The surface that the nanobody covered on its target, an NAD(P)-binding domain-containing protein from Pseudomonadota, was a helix face rich in leucine and alanine, flanked by loops and arginines. All structures and outcomes here were computed, not measured.

Target sequence: MTTLFIAGASGLVGGRALALALADARVTRVIAPTRRPLLAHASLENPRLEALIDDAAPEGWRADGAICALGTTRKVAGSDAAFRAVDHDLVLAIAQRLRGAGVQRFTLVSSVGADPRSRVLYTRTKGEVEEAIGRLGFPSLTILRPGFLEGERAEYRPFERVVGAVLRLAGPVLPRSARVSPVSTVARLAVETAIAGSTGTRIIGPGEIAE

Starting nanobody: QVQLVESGGGLVQAGDSLRLSCAASGRISSEGVRAWFRQAPGKEREFVAAIVWDVDLTYYADSVRGRFTISKDNAKNTVNLRMNSLKSEDTAIYYCAANEGGGPPYTADPNDYDYWGQGTQVTVSS

In silico complex, binder last:
């Protein structure tokens, strides 16, 4: 019987992960903070995100496992600073609160190419947050690095939209690291690893996500 | 390309039951959400019920919980709404809606749905 915490439940991966978690018999309680209210469900606690972050009380952060599927793009965020505020600062703040509340299993939805030395803002930011979370000491840390997400809205990753269309056309013949990642598969892995992820740190790339 | 067609509306008495159906033509993701909304005269369109297609996860507005049941028929690509114990305040145009998934399919916001039917009138006289 598992309590899960899901950040980013309004997004592509997070929303699918929420549906899978609420339908999973192993999961009896889900905490999913959002800016807009979700539909009520008997197993769902849906606090306002800003209120949860402002409240020092640890009760709202206590869970057995957690998924962070938060993310935006530079274009959607409107500036480099706004992008980093979400994809680095908010993600790290949430991970810190969850670690402090005793969460044992943490799954981060990152991206292929995540590298703190990257010259590209997107992949550099993802790499930096991966490193910062890695230092928090979760007993089980899973980092999912999907490729271009199937069904991802174009405004999030304009450059990857063109590449993603090409990669989907050539999917079976491409190297595993270049394949498009189904949103449903990423979400299922996130839920599974948040429920039952192995001790230690595991990085799962697009090849493993594809099958 | 995706079309949603509602049927089953009509005039009934308070306390009666009625069953609405919504057949979809074209492909909608099996991970998507099918939903019913309703709109009474002079009011905003409001959420009634939803089902996440592949996992059968259901949601209901408080005003209909226990009286209405959403269900699916995979073979006919149809979502149904069985309405029991109808009240005069259930009088409205009922709309079928759907999305492909990949967004926040669990909100009561009509703007989160991509496809809409034409609506079917349900009138409950007291």
């Amino acid at each position: 019987m598992t309590t899960l915490f899901i950040a980013g439940a309004s997004g592509l991966v997070g929303g699918r992960a929420l549906a899978l978690a609420l339908a999973d018999a192993r999961v009896t309680r889900v905490i999913a903070p959002t800016r807009r209210p979700l539909l009520a469900h008997a197993s769902l606690e849906n606090p306002r995100l800003e209120a949860l972050i402002d409240d020092a009380a640890p009760e709202g952060w206590r869970a057995d496992g957690a998924i962070c599927a938060l993310g935006t793009t530079r274009k959607v965020a409107g500036s480099d600073a706004a992008f980093r505020a979400v994809d680095h600062d908010l993600v790290l703040a949430i991970a810190q609160r969850l670690r402090g509340a005793g969460v044992q299993r943490f799954t981060l939805v990152s991206s292929v190419g995540a590298d703190p030395r990257s010259r590209v803002l997107y992949t550099r930011t993802k790499g930096e947050v991966e490193e910062a979370i890695g230092r928090l000491g979760f007993p089980s840390l899973t980092i999912l690095r999907p490729g271009f997400l199937e069904g991802e809205r174009a405004e999030y990753r304009p450059f990857e939209r063109v590449v993603g269309a090409v990669l989907r056309l050539a999917g079976p013949v491409l190297p595993r690291s270049a394949r498009v990642s189904p949103v449903s598969t990423v979400a299922r892995l996130a839920v599974e690893t948040a429920i039952a992820g192995s001790t230690g740190t595991r990085i799962i790339g697009p090849g493993e996500i594809a099958e | 390309q995706v079309q949603l067609v509602e049927s089953g509306g009509g005039l009934v008495q308070a306390g009666d039951s009625l069953r609405l159906s919504c057949a979809a033509s074209g492909r909608i993701s099996s991970e998507g959400v099918r939903a019913w909304f309703r709109q009474a005269p002079g009011k905003e369109r409001e959420f009634v019920a939803a089902i996440v297609w592949d996992v059968d996860l259901t949601y209901y507005a408080d005003s209909v919980r226990g009286r209405f049941t959403i269900s699916k028929d995979n073979a006919k690509n149809t979502v149904n709404l069985r309405m029991n114990s109808l009240k005069s305040e259930d009088t409205a145009i009922y709309y079928c809606a759907a999305n492909e998934g990949g967004g926040p399919p669990y909100t009561a916001d009509p703007n989160d749905y991509d496809y809409w039917g034409q609506g079917t009138q349900v009138t409950v006289s007291s």

Numbering runs sequentially along each chain, not by an antibody scheme. At the outset, the binder's V55, L57 and Y106 lay against the target helix at A19, L22 and A23, while its F47 and Y59 met target loop residue L39. Binder E31 and D54 engaged target R16, and binder D109 and D112 paired with target R36.

The first step, Y106->R/T107->L in CDR3, was a probable large impairment. Binder Y106 had rested on target A19 and shared a backbone hydrogen bond with L39. The arginine instead hydrogen-bonded to target Y156 and sat near R153, a potentially repulsive neighbor. Although the new leucine leaned on target L39, the pose shifted, breaking the binder's Y59 contact with target H41 and its D109 salt bridge.

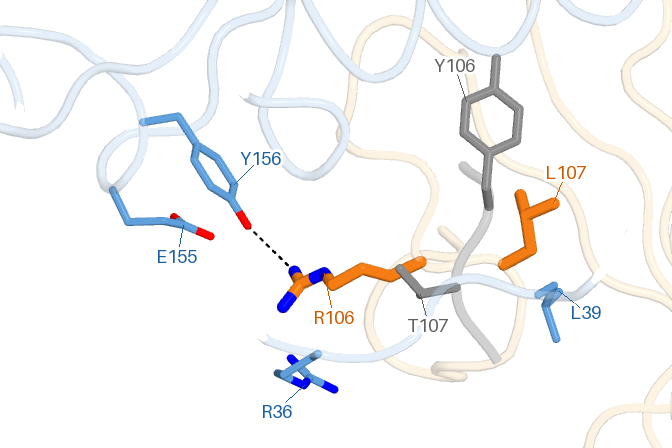
Y106->R/T107->L near target R36, L39, E155 and Y156, with the old binder laid onto the new pose, old side chains gray, new ones orange and target residues blue. Throughout, dashed lines are the polar contacts of just the one model drawn; a bond that most other predictions lack is treated as absent in the text.

With the starting design as the baseline, Y106->W/D112->E was predicted to lower affinity sharply. No reliable pose emerged. Tryptophan may have been too bulky beside target A19, or the longer acid poorly placed for R36.

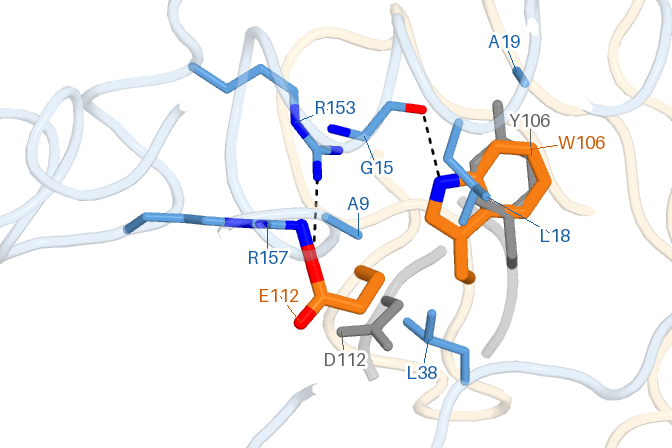
Y106->W/D112->E with target G15, L18, A19 and L38.

The V52->I/Y59->G pair in CDR2 greatly reduced predicted affinity. Binder residue 52 only grazed target R16 and A19 in either form. Glycine, however, gave up the tyrosine's packing against target L39 and H41, the likelier cause of the decline. Added contact between binder Y106 and target L39 did not compensate.

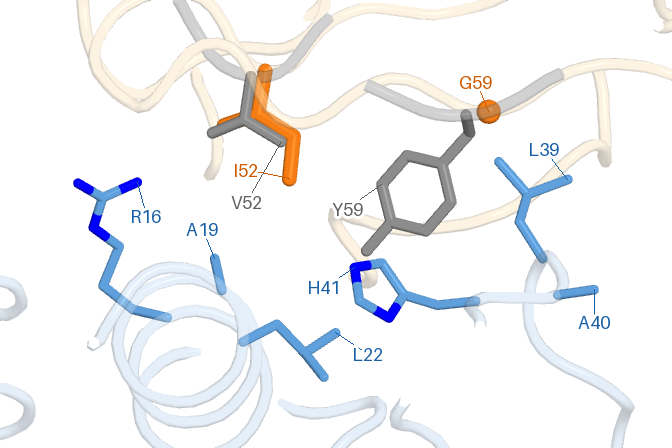
V52->I/Y59->G with target R16, A19, L39 and H41.

D54->Y/Y106->W/D112->G was a probable severe impairment, and the model could not place the binder with confidence. The edits removed acids that had paired with target R16 and R36 and again enlarged binder residue 106, so no single cause could be assigned.

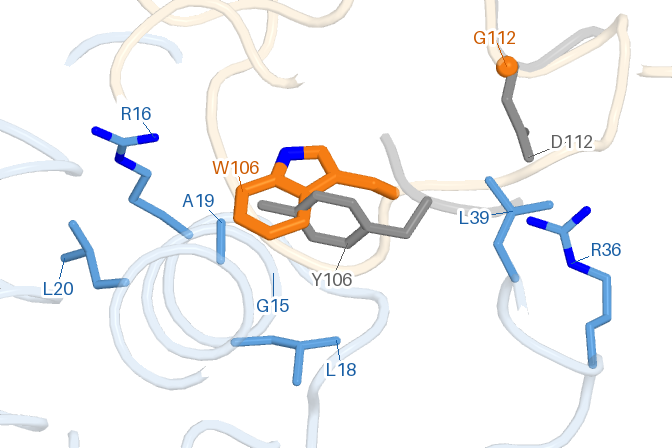
Y106->W/D112->G, laid onto the earlier pose, near target R16, A19, R36 and L39.

Against the starting design, G102->N/Y106->V/A108->I raised predicted affinity and became the running best. Valine traded the tyrosine's contacts for side-chain packing on target L39, which isoleucine also reached, while asparagine settled against target G151. The salt bridge from binder D109 to target R36 disappeared. Branched aliphatic groups suit an exposed leucine and plausibly outweighed that loss, though the credit belonged to the set.

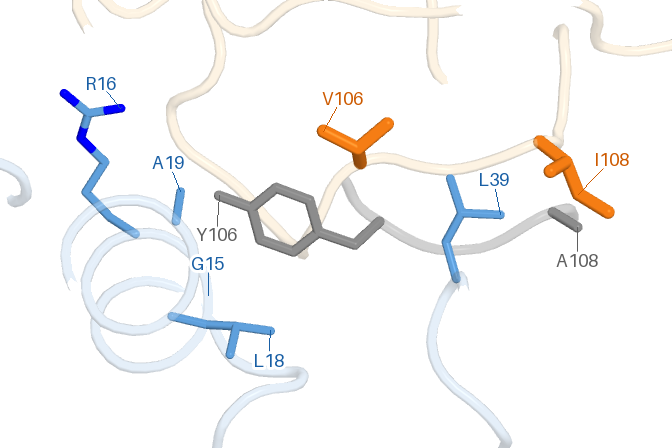
Y106->V/A108->I with target G15, L18, A19 and L39.

The G103->R/I108->A substitutions enhanced predicted affinity further and were carried forward. Glycine had only skimmed the target around L12 and R153, whereas arginine was long enough to form a salt bridge with target E155. Alanine largely withdrew from target L39, and binder N102 eased off target G151. The new charge pair was a plausible source of the gain, and isoleucine at 108 appeared dispensable.

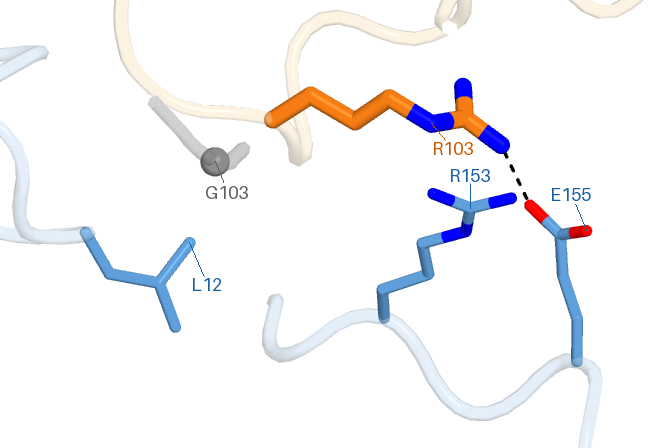
G103->R with target L12, R153 and E155.

E31->Y/Y59->S was a probable impairment. In CDR1, binder E31 had formed a salt bridge with target R16 and a hydrogen bond with S184; tyrosine lay against both but offered no charge. Serine still met target L39 and hydrogen-bonded to the backbone of A40, but left H41. Lost charge pairing, reduced nonpolar surface or both could have been responsible.

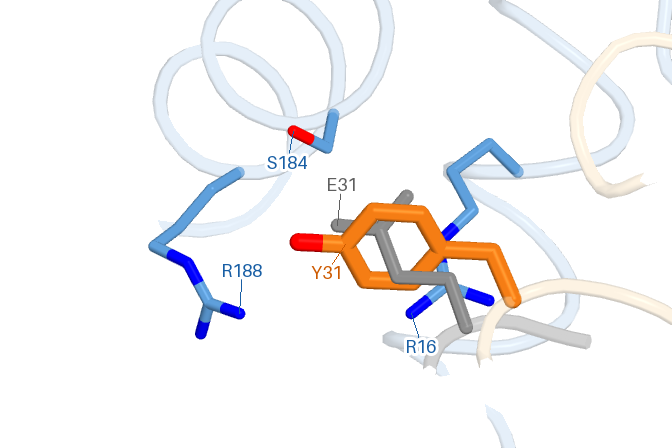
E31->Y with target R16, S184 and R188.

Relative to the running best, I28->L/N102->G left predicted affinity about level and was not adopted. Binder residue 28 had no lasting target contact in either form. Asparagine had merely brushed target L12 and G151, and glycine still brushed L12, so there was apparently little to lose.

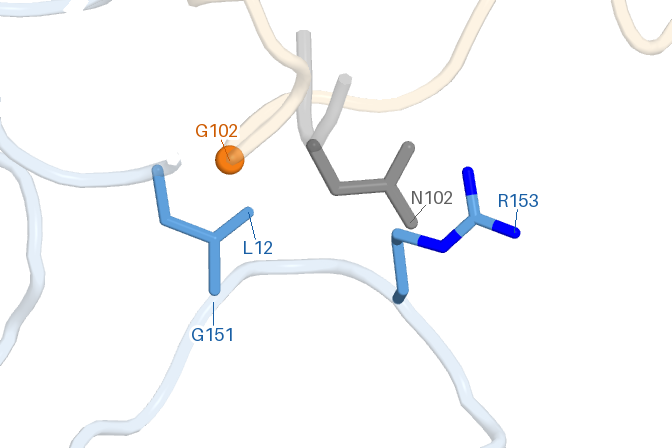
N102->G with target L12, G151 and R153.

The Y59->M/N102->D pair enhanced predicted affinity and became the running best. Methionine kept the packing on target L39 while releasing H41, and its flexible, nonpolar chain may have fitted the leucine well. Aspartate only grazed target L12. Its charge might have suited the target's nearby arginines, but no salt bridge appeared, and the contacts did not clearly explain the gain.

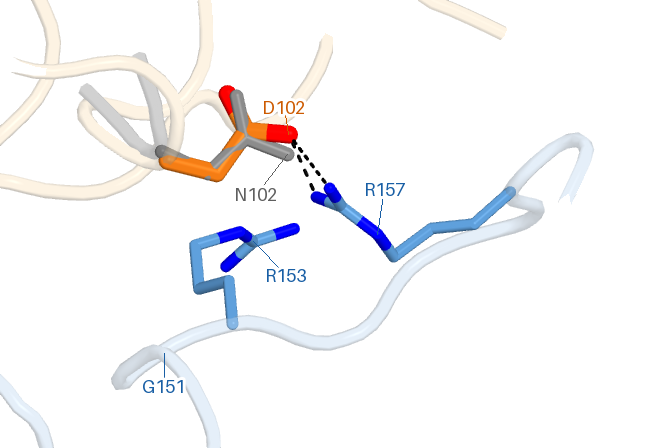
N102->D with target G151, R153 and R157.

E100->Q/D102->V/Y115->L was a probable impairment. Valine gained packing on target V183, while binder residues 100 and 115 had no persistent target contact before or after. The contacts left the decline unexplained; removing acids near a basic surface, or altering the shape of CDR3, may have mattered.

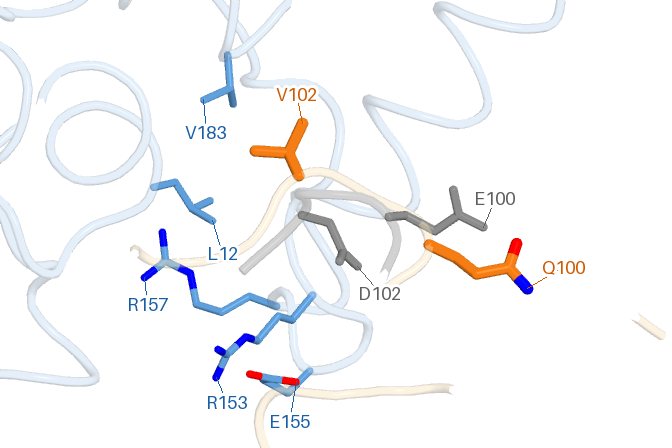
E100->Q/D102->V with target L12, R153, R157 and V183.

Compared with the running best, L57->D/A108->G was predicted to lower affinity drastically. No dependable pose was found. Binder L57 had covered target A19 and L22, a nonpolar patch where a carboxylate would shed water without finding a partner. That seemed the likelier cause, since binder A108 had scarcely reached target L39.

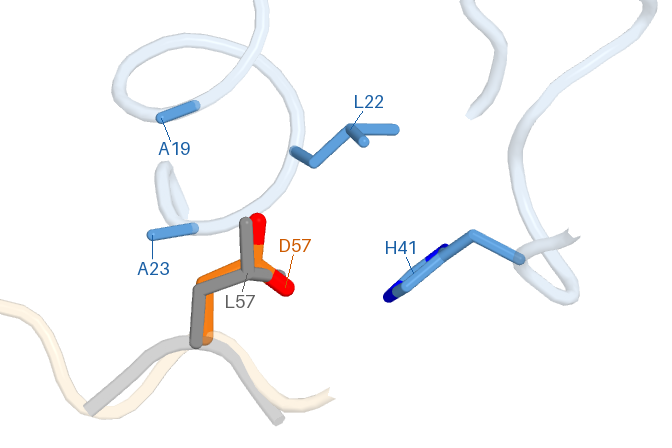
L57->D, laid onto the earlier pose, near target A19, L22, A23 and H41.

The S29->T/S30->T/D54->H substitutions strongly reduced predicted affinity, again leaving the pose uncertain. The serines had made no regular contact with the target, but binder D54 had paired with target R16. Histidine could not supply that negative charge, and the earlier variant with tyrosine here had also fared poorly, although neither edit was tested alone.

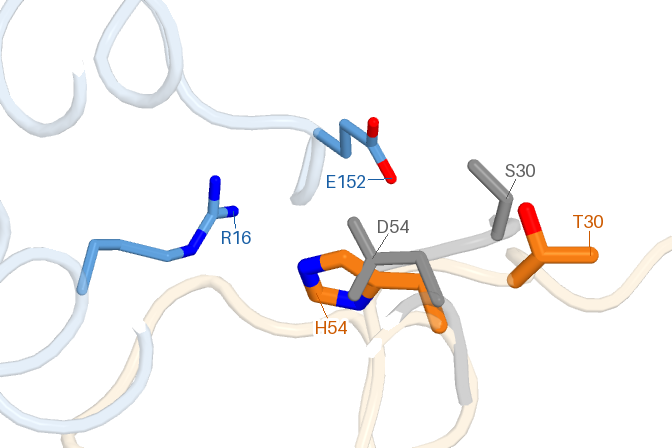
S30->T/D54->H with target R16 and E152.

R27->G/E100->G was a probable impairment. Neither position held a steady target contact, before or after. Elsewhere, binder A108 closed on target L39 while binder P105 lost target S10, hinting that the glycines acted indirectly by loosening the loops.

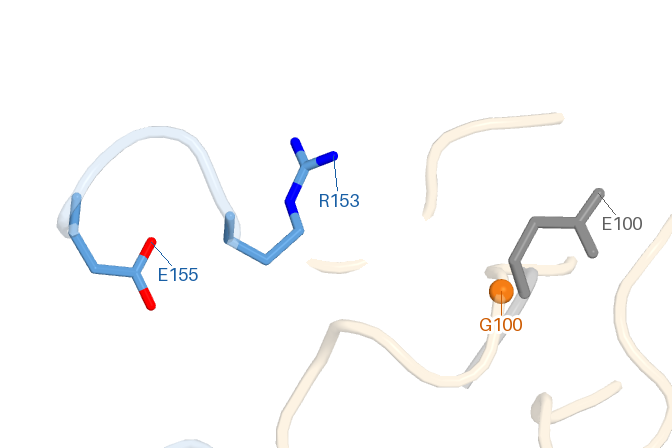
E100->G with target R153 and E155.

With the running best as the baseline, L57->I/P104->V lowered predicted affinity steeply. Isoleucine lay on target L22 and A23 instead of A19 and L22. Binder P104 had nestled against target L12, G15 and R16, but valine kept no stable contact, the pose moved, and binder P105 left target S10. Proline's ring had probably both shaped CDR3 and fitted the flat surface at the target's glycine.

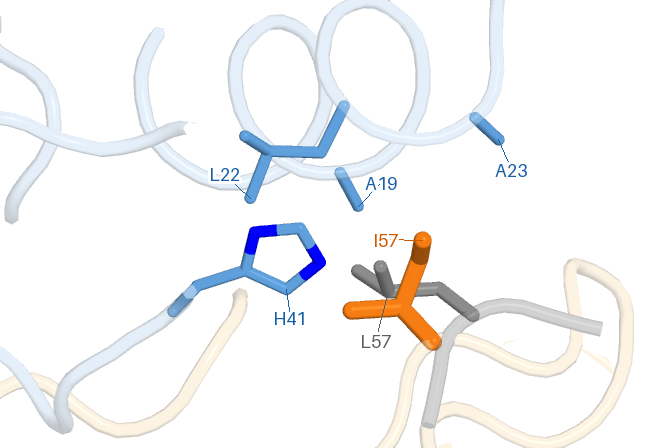
L57->I with target A19, L22, A23 and H41.

The P105->G/Y115->S pair greatly reduced predicted affinity. Binder P105 had fitted against target S10, G15 and L38, whereas glycine only skimmed G15 and R16. Binder D102 gained contact with target G151, but binder R103 came close to the like charge of target R153. As residue 115 stayed clear of the target, losing the proline's packing and rigidity was the more direct explanation.

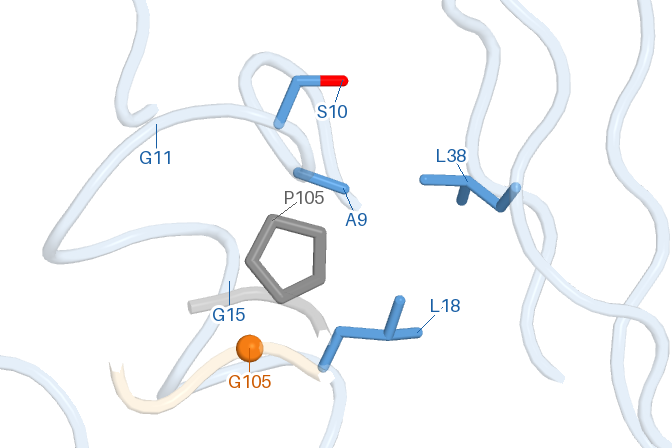
P105->G with target S10, G15, L18 and L38.

The best design overall carried Y59->M/G102->D/G103->R/Y106->V. Its predicted affinity was far above that of the starting nanobody, and its modelled interface was confident.

Final nanobody: QVQLVESGGGLVQAGDSLRLSCAASGRISSEGVRAWFRQAPGKEREFVAAIVWDVDLTMYADSVRGRFTISKDNAKNTVNLRMNSLKSEDTAIYYCAANEGDRPPVTADPNDYDYWGQGTQVTVSS

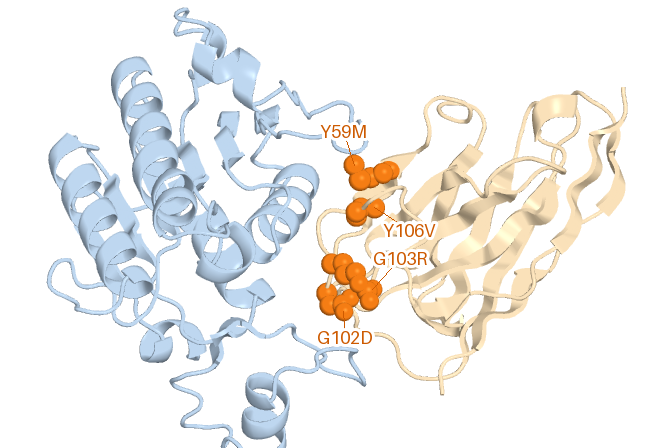
The final complex, with the target pale blue, the binder pale orange and side chains that differ from the start as orange spheres.

For this target, the predictions favored nonpolar packing with acids placed around target R16. Binder V55 and L57 covered the target helix at A19, L22 and A23, and binder F47, M59 and V106 gathered on target L39. The binder's compact, rigid P104 and P105 lay over target G15 and its neighbors, while binder E31 and D54 paired with target R16. Aspartate at binder position 102 and arginine at 103 arrived in favorable steps, but neither was a main contact in the final model, which also did not feature the original salt bridges to target R36.

Most edits were made in combination, so the cautions are inferences. The predictions argued against replacing either proline, removing the acids at binder positions 31 and 54, putting a charge at 57, shrinking 59 to glycine or serine, or placing arginine or tryptophan at 106. They also favored retaining binder E100, even though it made no steady contact with the target.